This site poses a mixed chemical problem: an exposed strand edge with open backbone groups, a cluster of acidic side chains, and a few greasy patches between them. A binder has to pair with the edge, answer the negative charge and still bury some hydrophobic surface. The target was a bacterial Nudix hydrolase domain-containing protein, from a family that typically cleaves nucleoside diphosphate compounds. Everything reported here about structure or binding came out of a computer model; none of it was measured.

Target sequence: MKTVEGLTISNEKIIINVDDLYFRPSIYAIIIKDNQLLMTKFGDYGYFLPGGGIDLGENHMETLVRELKEETGYTVEVGDLLDIQTAFVKSPVKEKYSHTIKIFYRAEIVSENPEDIKLTESENILNVTQEWVDLSEVENLKMAGDDGKLLEIVKNCIKK

Starting binder, 88 residues: GLDSFELNPDLDIDKNRLLLDAEVSYDGKKFELKVYGKYDKDDDTILARIFAKNGKRRIQKNFIADDEDELSDTVYELAEEFAERVFN

Structure prediction before any mutation:
């Protein structure tokens, strides 16, 4: 039986049977303003980026704009593609194992729509918040479901 | 600790509404607190977003409350949590 190594949201390495994987690409925004990065915190598990899984029939840039508006109330313009990574991850709230392609884009806030609110069951259970984090502090954060790759992307974003 | 503030949830929550926009004190330190909300008639719940901001830190969260009493209780609980995070 074919297996792959994956991560839990707590960054625990696990072995996943390939037959249990479901394929769902995901997209995330790197938004930097006033020397701060907009991040998502998953309760006590740690930090990542705003974004989410790409829905069937939706263009990935549409997904990013929609997810940002729903999660944060910000309308964004999508900028440069920054990275693409394969990941195998276990859902923290369901017995689901994702084969994802994480797509990372730079984005900029163009307006705020604080009343456009949606909440998924997973976000509610995981006590999800968003926070602006000083770029100088990002390297000190505990990351959720990420073993150091996000920090590399962020560092490459600020170096130009 | 967190000084008291007044949430006014009797605005028309069928439409997206600003439910609170206040400067609040935590242990003598001030921060901005905003709450937006709307009533979801299909689920008979309130969907809300809370923001806490001081000069350098901003934290926000979407949450669900079953009614206006739970909304108020949750806002107080989150406001205290966020005050601790923005000042520490």
């Amino acid at each position: 039986m074919k297996t792959v190594e994956g991560l839990t949201i707590s960054n625990e390495k696990i072995i996943i049977n390939v037959d249990d994987l479901y394929f769902r690409p995901s997209i995330y925004a790197i938004i930097i303003k006033d020397n701060q990065l907009l991040m998502t915190k998953f309760g006590d598990y740690g930090y990542f980026l705003p974004g989410g899984g790409i829905d069937l029939g939706e263009n990935h840039m549409e997904t990013l704009v929609r997810e940002l508006k729903e999660e944060t109330g910000y309308t964004v313009e999508v900028g440069d593609l920054l990275d693409i990574q394969t990941a195998f991850v276990k859902s923290p709230v369901k017995e689901k194992y994702s084969h994802t392609i994480k797509i990372f884009y730079r984005a900029e806030i163009v307006s705020e729509n604080p009343e456009d609110i949606k909440l998924t069951e997973s976000e509610n259970i995981l006590n999800v918040t968003q926070e602006w984090v000083d770029l100088s502090e990002v390297e000190n954060l505990k990351m959720a479901g990420d073993d150091g790759k996000l920090l590399e992307i962020v560092k490459n974003c600020i170096k130009k | 600790g967190l000084d008291s503030f007044e949430l006014n949830p009797d605005l028309d929550i069928d439409k997206n509404r600003l439910l609170l926009d206040a400067e609040v004190s935590y242990d003598g330190k001030k921060f901005e607190l905003k709450v937006y909300g709307k009533y979801d008639k299909d689920d008979d719940t309130i969907l809300a977003r809370i923001f806490a901001k001081n000069g350098k830190r901003r934290i926000q969260k979407n949450f669900i409350a079953d009614d206006e009493d739970e909304l108020s209780d949750t806002v107080y609980e989150l406001a205290e949590e966020f005050a601790e995070r923005v000042f520490n």

In the starting model, binder strand 4 ran along the target's edge strand, with backbone pairing from Arg58 to the target's Trp132 and from Gln60 to its Gln130. Arg49 and Asn62 reached backbone groups around the target's Glu70 and Ile117, while Arg57 and Arg85 faced its Glu131. This design was the first incumbent.

## Trial 1: A48I and Q60L

Mutant A48I, Q60L | predicted affinity flag: DOWN, by a wide margin. Ala48, on strand 3, had only grazed the target's Ile117. Gln60, on strand 4, had hydrogen-bonded through its side chain to the backbone of Thr72 and packed on Thr72 and Gln130. The model could no longer place the mutant confidently, so no new contacts could be read. Leu60 cannot hydrogen-bond through its side chain, a likely cost, though the edits were not separated. The incumbent stayed.

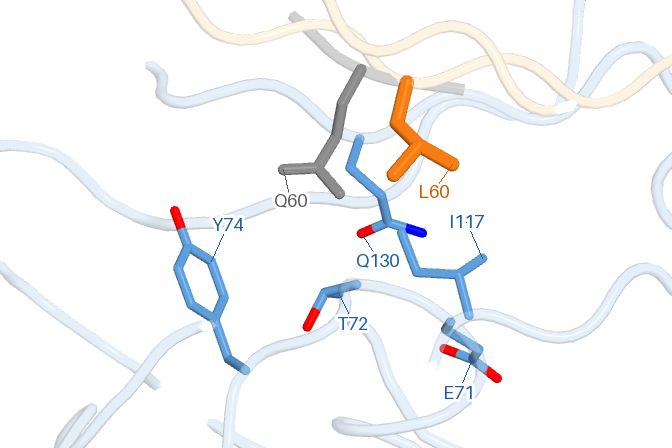
Close-up of Q60L, with the old side chain gray, the new one orange and target residues Glu71, Thr72, Tyr74, Ile117 and Gln130 blue. These views use one predicted model apiece and draw its polar contacts as dashes; a bond that most other predictions lack is treated as absent in the text.

## Trial 2: R49E and I59V

Once R49E and I59V were introduced, the predicted interaction between binder and target weakened severely. Arg49, on strand 3, had hydrogen-bonded to the backbone of the target's Glu70 and Asp116 and packed on Thr72 and Ile117. Ile59, on strand 4, had packed on Glu131. Neither replacement could be followed, because the predicted placement was unreliable. Glu49 put a negative charge into an acidic neighborhood, which probably repelled it; the milder trim to Val59 was not tested alone. The incumbent was kept.

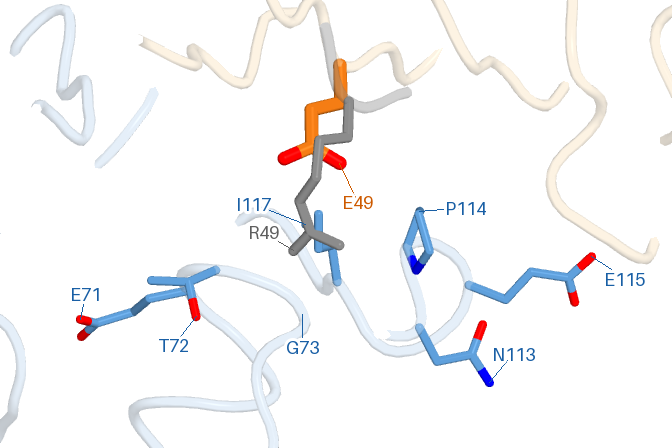
Close-up of R49E, with target residues Glu71, Thr72, Gly73, Asn113, Pro114, Glu115 and Ile117.

## Trial 3: D14E and E70D

Binding was evaluated for D14E and E70D, which together helped predicted binding. Residue 14 sat in a loop and residue 70 on helix 1, and neither touched the target steadily before or after. Both edits kept the negative charge and changed only side-chain length. Elsewhere, the binder's Arg17 and Tyr36 gained packing on the target's Glu115. The edited residues' own contacts do not explain the gain. This mutant became the incumbent, carrying both edits forward.

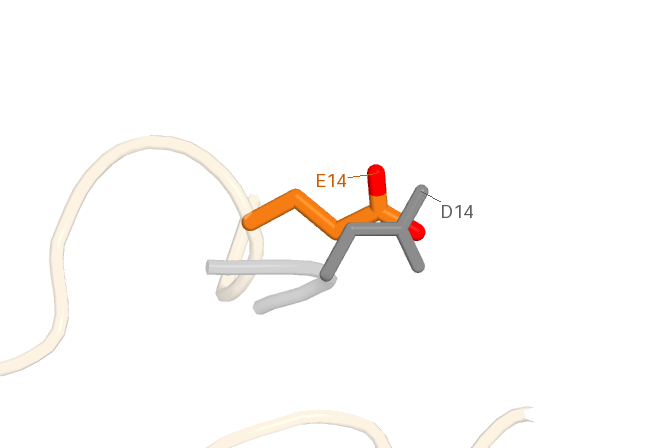
Close-up of D14E, with no target residue near enough to be drawn.

## Trial 4: G37S, L47I, R57K and R58P

As a variant of the incumbent, the G37S, L47I, R57K, R58P mutant was a far weaker predicted binder of the target. On strands 2 and 3, Gly37 had brushed the target's Ile117 and Leu47 had packed on it. Arg57, in a loop, had formed a salt bridge with Glu131. Arg58, on strand 4, had hydrogen-bonded to Tyr74, paired backbone to backbone with Trp132 and packed on its ring. The new contacts were unreadable without a trustworthy pose. Proline fits poorly in paired strands, so Pro58 is a reasonable suspect among the four edits. The incumbent stood.

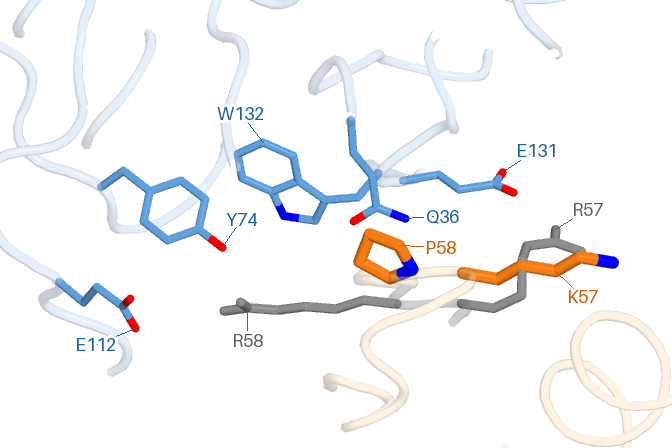
Close-up of R58P and R57K, the mutant laid onto the earlier design's pose, with target residues Gln36, Tyr74, Glu112, Glu131 and Trp132.

## Trial 5: Y36F and F82E

In silico, the predicted affinity of the Y36F, F82E mutant declined steeply relative to the incumbent. Tyr36, on strand 2, had packed on the target's Pro114 and Glu115; Phe82, on helix 1, had packed on Thr129. The model gave no dependable position for either new side chain. Phe36 would have kept the ring and lost only the hydroxyl, whereas Glu82 exchanged a greasy surface for a charge, perhaps the costlier change. The incumbent carried on.

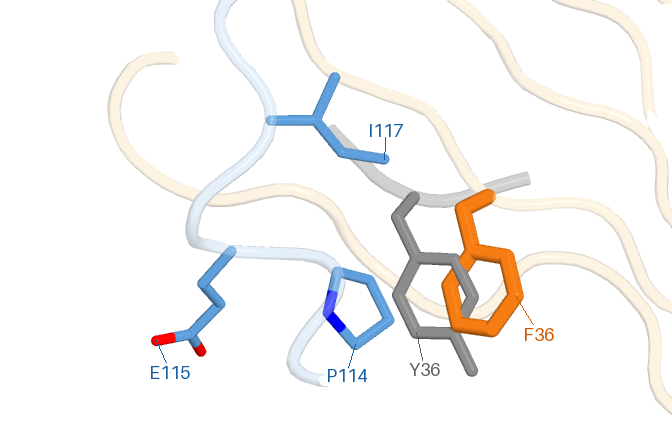
Close-up of Y36F, with target residues Pro114, Glu115 and Ile117.

## Trial 6: K61R and F63Y

Mutant K61R, F63Y | predicted affinity flag: DOWN. Both residues lay on strand 4. Arg61 kept Lys61's hydrogen bond to the target's Asn127 and its packing on Thr129, and added packing on Asn127. Phe63 had only skimmed Leu119; Tyr63 packed on Asn124, where Ile64 also gained packing and a backbone hydrogen bond. Against this, Lys38 lost its hydrogen bond and packing at Ile117, and Phe82 lost its packing on Thr129. That last loss of hydrophobic contact may have outweighed the gains. The incumbent was retained.

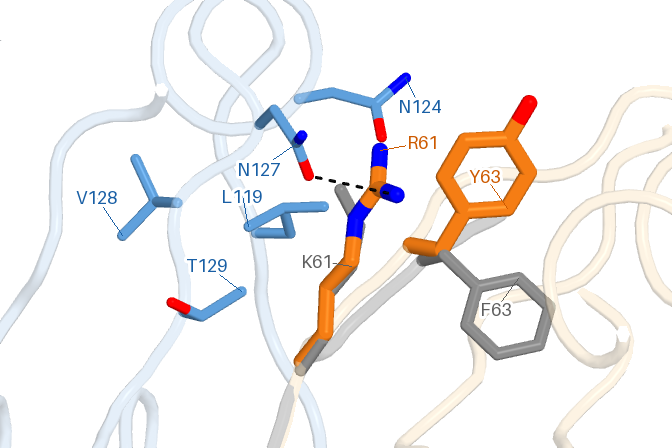
Close-up of K61R and F63Y, with target residues Leu119, Asn124, Asn127, Val128 and Thr129.

## Trial 7: R58Q and E81K

Once R58Q and E81K were introduced, the predicted interaction weakened drastically. Arg58 had hydrogen-bonded to the target's Tyr74 and covered Trp132, besides pairing with its backbone. Glu81, on helix 1, had come only marginally near Asn127. The mutant's pose was too uncertain to show what replaced these contacts. Gln58 is shorter than arginine and probably covered less of the tryptophan ring, but E81K changed alongside it. The incumbent remained in place.

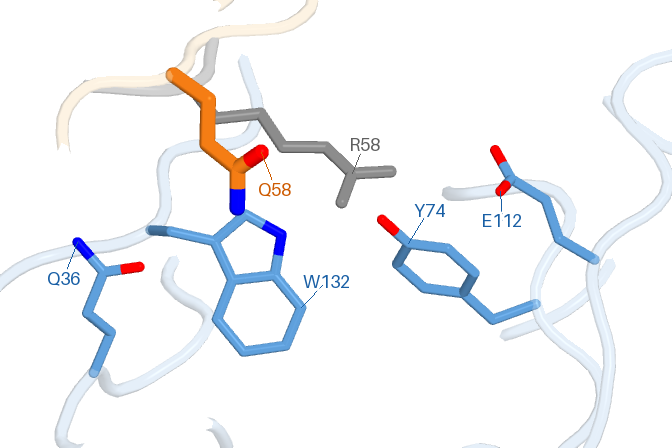
Close-up of R58Q, with target residues Gln36, Tyr74, Glu112 and Trp132.

## Trial 8: A48V and F63I

Binding was evaluated for A48V and F63I, which together hurt predicted binding. On strand 3, Val48 stayed as marginal to the target's Ile117 as Ala48 had been; on strand 4, Ile63 likewise only skirted Leu119. Elsewhere, Asn16 gained packing on Glu115 and a hydrogen bond to its backbone, while Arg17 lost its packing there and Lys38 lost its contacts with Ile117. The edited positions' contacts hardly moved, so they do not explain the decline. The incumbent held.

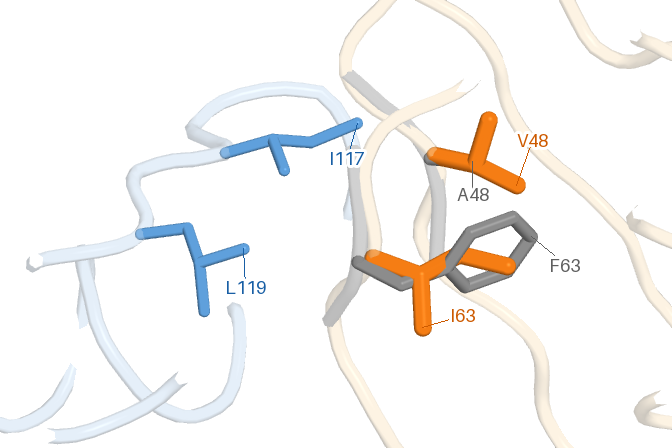
Close-up of A48V and F63I, with target residues Ile117 and Leu119.

## Trial 9: R49K and R58K

As a variant of the incumbent, the R49K, R58K mutant was a much weaker predicted binder. In the incumbent, Arg49 hydrogen-bonded to the backbone of the target's Glu70, Glu71, Pro114 and Asp116, while Arg58 bonded to Tyr74 and lay against Trp132. No reliable pose emerged for the lysines. Both edits kept the positive charge, so charge alone did not appear sufficient; lysine offers fewer hydrogen-bonding groups than arginine, a likely handicap. The incumbent was unchanged.

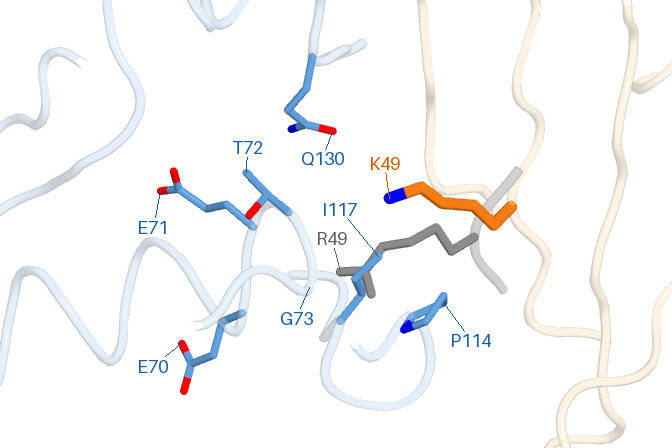
Close-up of R49K, with target residues Glu70, Glu71, Thr72, Gly73, Pro114, Ile117 and Gln130.

## Trial 10: K38F and R85M

In silico, the predicted affinity of the K38F, R85M mutant fell far below the incumbent's. Lys38, on strand 2, had hydrogen-bonded to the backbone of the target's Ile117 and packed on that residue. Arg85, on helix 1, had bonded to Thr129 and formed a salt bridge with Glu131, despite sitting near the like-charged Lys41. The mutant's contacts could not be trusted. Met85 had no charge with which to answer Glu131, a plausible part of the loss. The incumbent continued.

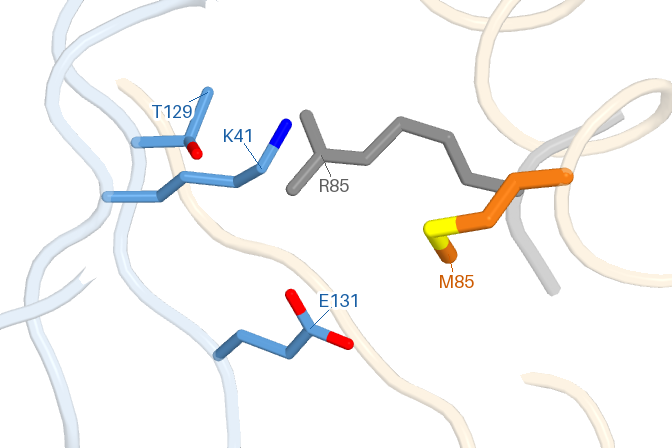
Close-up of R85M, the mutant laid onto the earlier design's pose, with target residues Lys41, Thr129 and Glu131.

## Trial 11: N62R and F63L

Mutant N62R, F63L | predicted affinity flag: DOWN, very strongly. Asn62, on strand 4, had hydrogen-bonded to the backbone of the target's Glu70, Glu71 and Lys118 and packed on Ile117 and Leu119. Neighboring Phe63 had scarcely met Leu119. The model lost its confident placement. Arg62 is much larger than asparagine and may not have fitted this close-contact spot, though F63L was present too. The incumbent was not replaced.

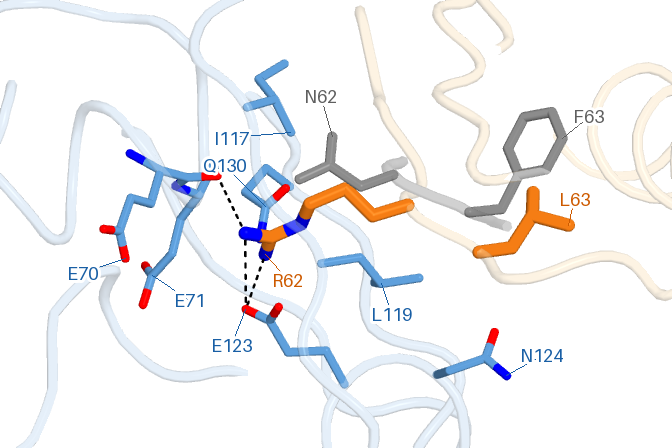
Close-up of N62R and F63L, with target residues Glu70, Glu71, Ile117, Leu119, Glu123, Asn124 and Gln130.

## Trial 12: R57H and Q60R

Once R57H and Q60R were introduced, the predicted interaction weakened by a large amount. Arg57 had held its salt bridge with the target's Glu131. Gln60 had bonded to the backbone of Thr72, paired with that of Gln130 and packed on Gln130. What the new residues did was unresolved. Arg60 was still polar but considerably longer than glutamine, so its size may have been the difficulty; the contribution of His57 could not be separated. The incumbent persisted.

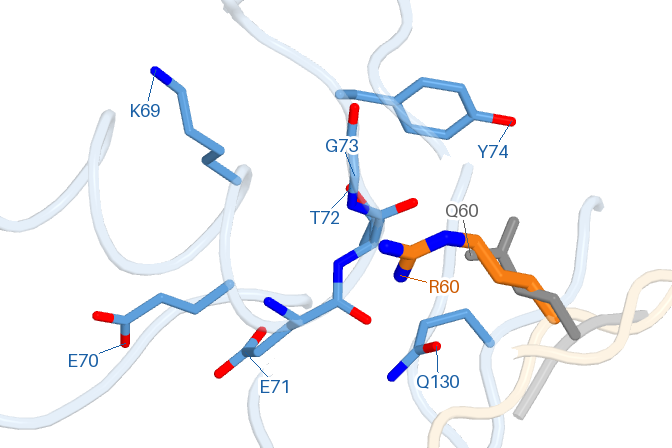
Close-up of Q60R, the mutant laid onto the earlier design's pose, with target residues Lys69, Glu70, Glu71, Thr72, Gly73, Tyr74 and Gln130.

## Trial 13: A48V, R49E, F51N and Q60M

Binding was evaluated for A48V, R49E, F51N and Q60M, which together hurt predicted binding badly. Three sat on strand 3: Ala48 beside the target's Ile117, Arg49 in its web of backbone hydrogen bonds, and Phe51 packed on Pro114. On strand 4, Gln60 had bonded to the backbone of Thr72. The outcome left no pose worth interpreting. Glu49 again set negative charge against an acidic region, probably a serious burden, but four edits had changed at once. The incumbent stayed put.

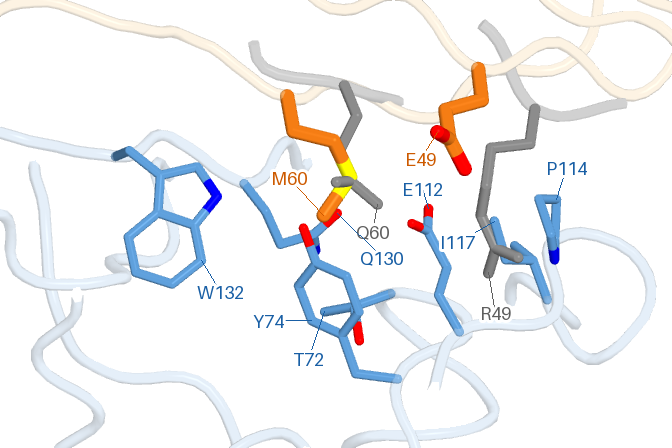
Close-up of R49E and Q60M, with target residues Thr72, Tyr74, Glu112, Pro114, Ile117, Gln130 and Trp132.

## Trial 14: D12N, F51K, E68L and V86L

As a variant of the incumbent, the D12N, F51K, E68L, V86L mutant was a stronger predicted binder of the target. On strand 3, Phe51's packing on the target's Pro114 gave way to a salt bridge between Lys51 and Glu112. Residue 12, in a loop, and residues 68 and 86, on helix 1, had no steady target contact before or after. Tyr36 lost its packing on Glu115, and Lys38 its hydrogen bond and packing at Ile117. The new opposite-charge pair may have helped, but no mutant isolated it. All four edits were carried into the new incumbent.

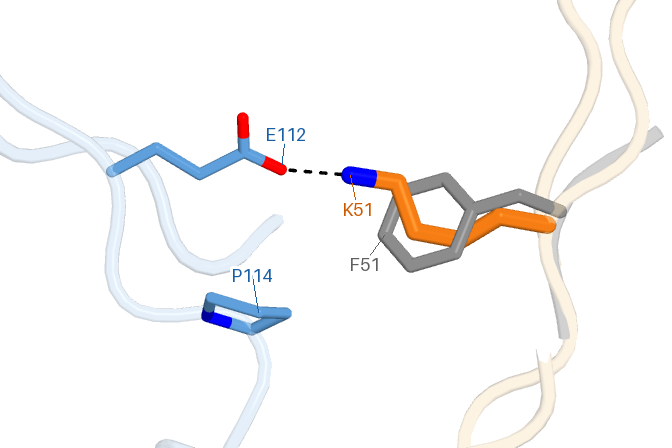
Close-up of F51K, with target residues Glu112 and Pro114.

## Trial 15: R17T, Y36W, K38R and I59V

In silico, the predicted affinity of the R17T, Y36W, K38R, I59V mutant declined relative to the incumbent. Trp36 packed on the target's Pro114 as Tyr36 had, Val59 still packed on Glu131, and Arg38, like Lys38, made only marginal contact near Ile117. In the loop, Thr17 lost Arg17's packing on Glu115, although nearby Asn16 gained a hydrogen bond to that residue's backbone and packing on Glu115 and Ile117. Thr17, short and uncharged, was perhaps a poor substitute beside an acid. The incumbent was kept.

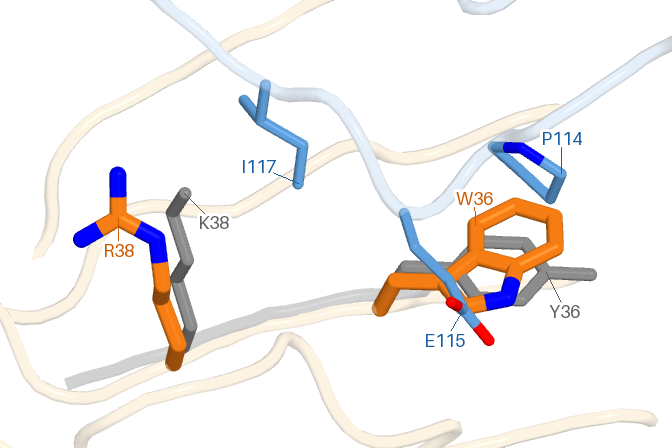
Close-up of Y36W and K38R, with target residues Pro114, Glu115 and Ile117.

## Trial 16: K61V and F63W

Mutant K61V, F63W | predicted affinity flag: DOWN, by a large step. Here the pose could still be read. Val61 kept the packing on the target's Thr129 but lost Lys61's hydrogen bond to Asn127. Trp63 made only slight contact with Leu119 and Asn127. Tyr36 gained packing on Glu115, and Arg49 on Pro114. Valine's side chain cannot hydrogen-bond, which may account for part of the decline. The incumbent stood.

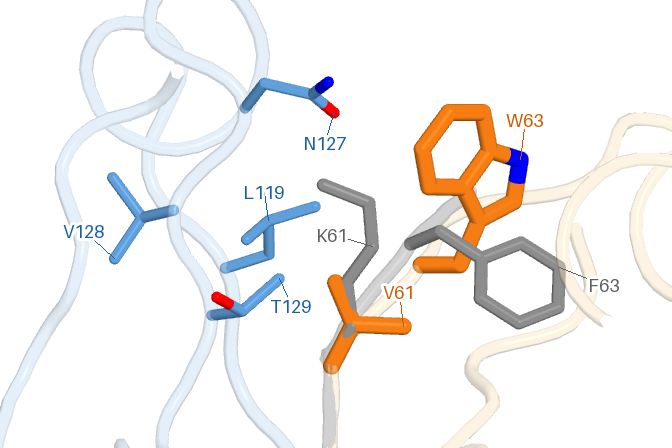
Close-up of K61V and F63W, with target residues Leu119, Asn127, Val128 and Thr129.

## Trial 17: R17N, R49Y, R58Y and F82L

Once R17N, R49Y, R58Y and F82L were introduced, the predicted interaction weakened greatly. Asn17 hydrogen-bonded to the target's Glu115, and Tyr58 kept both the backbone pairing and the packing at Trp132. Tyr49 packed on Pro114 and Ile117 but lost all of Arg49's backbone hydrogen bonds. Leu82 lost Phe82's contact with Thr129, which Ile59 picked up, and Asn62 lost its bonds to Glu70 and Lys118. Uncharged Tyr49 probably could not replace arginine among these acids, though its share of the loss is unknown. The incumbent remained.

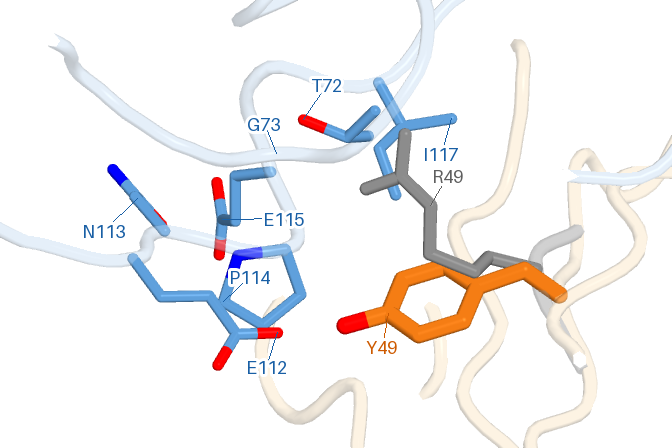
Close-up of R49Y, with target residues Thr72, Gly73, Glu112, Asn113, Pro114, Glu115 and Ile117.

## Trial 18: K38N, R49P, N62F and I64Q

Binding was evaluated for K38N, R49P, N62F and I64Q, which together hurt predicted binding severely. Lys38 had been marginal, near the target's Glu115 and Ile117. Arg49 and Asn62 had held several backbone groups through side-chain hydrogen bonds, and Ile64, on strand 4, had packed on Leu119. The mutant had no settled placement to compare. Pro49 and Phe62 both lack hydrogen-bonding side chains, a likely reason for the fall, with the four edits unseparated. The incumbent was left unchanged.

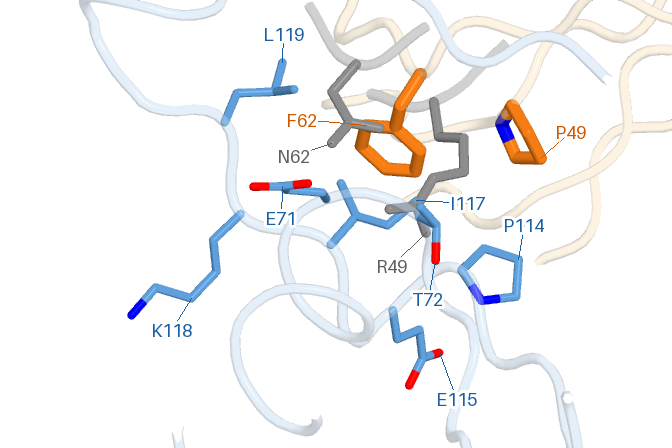
Close-up of N62F and R49P, with target residues Glu71, Thr72, Pro114, Glu115, Ile117, Lys118 and Leu119.

## Final design

The best predicted binder was the mutant from trial 14, which also carried the two edits from trial 3. It differed from the start by D12N, D14E, F51K, E68L, E70D and V86L.

Final binder sequence: GLDSFELNPDLNIEKNRLLLDAEVSYDGKKFELKVYGKYDKDDDTILARIKAKNGKRRIQKNFIADDLDDLSDTVYELAEEFAERLFN

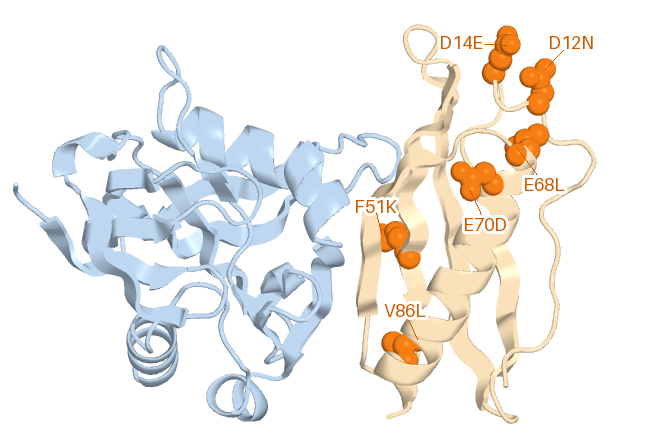
The whole final complex, with the target pale blue, the binder pale orange and the side chains that differ from the start shown as orange spheres.

## What this target wants from a binder

The predictions favored a strand 4 that pairs with the target's edge at Trp132 and Gln130. Position 58 favored arginine: proline, glutamine, lysine and tyrosine all appeared in losing mutants, always with other edits. Position 60 favored glutamine, polar and moderate in length, over leucine, methionine or arginine. Position 62 favored small, polar asparagine over bulky arginine or phenylalanine. Lysine at 61 paired a hydrogen bond to Asn127 with packing on Thr129.

On strand 3, arginine at 49 looked central, since glutamate, lysine, tyrosine and proline all accompanied large predicted losses. Lysine at 51 suited the nearby Glu112, though its benefit was never isolated. Arginines at 57 and 85 answered Glu131, and phenylalanine at 82 supplied a hydrophobic contact with Thr129. Lys38's contacts seemed less essential, because the best design had lost most of them.

The things to avoid, on these predictions, were negative charge facing the acidic cluster, proline in the contacting strands, and greasy or oversized replacements where a side chain holds the target's backbone. Gains also came with edits away from the interface, for reasons the contacts leave open.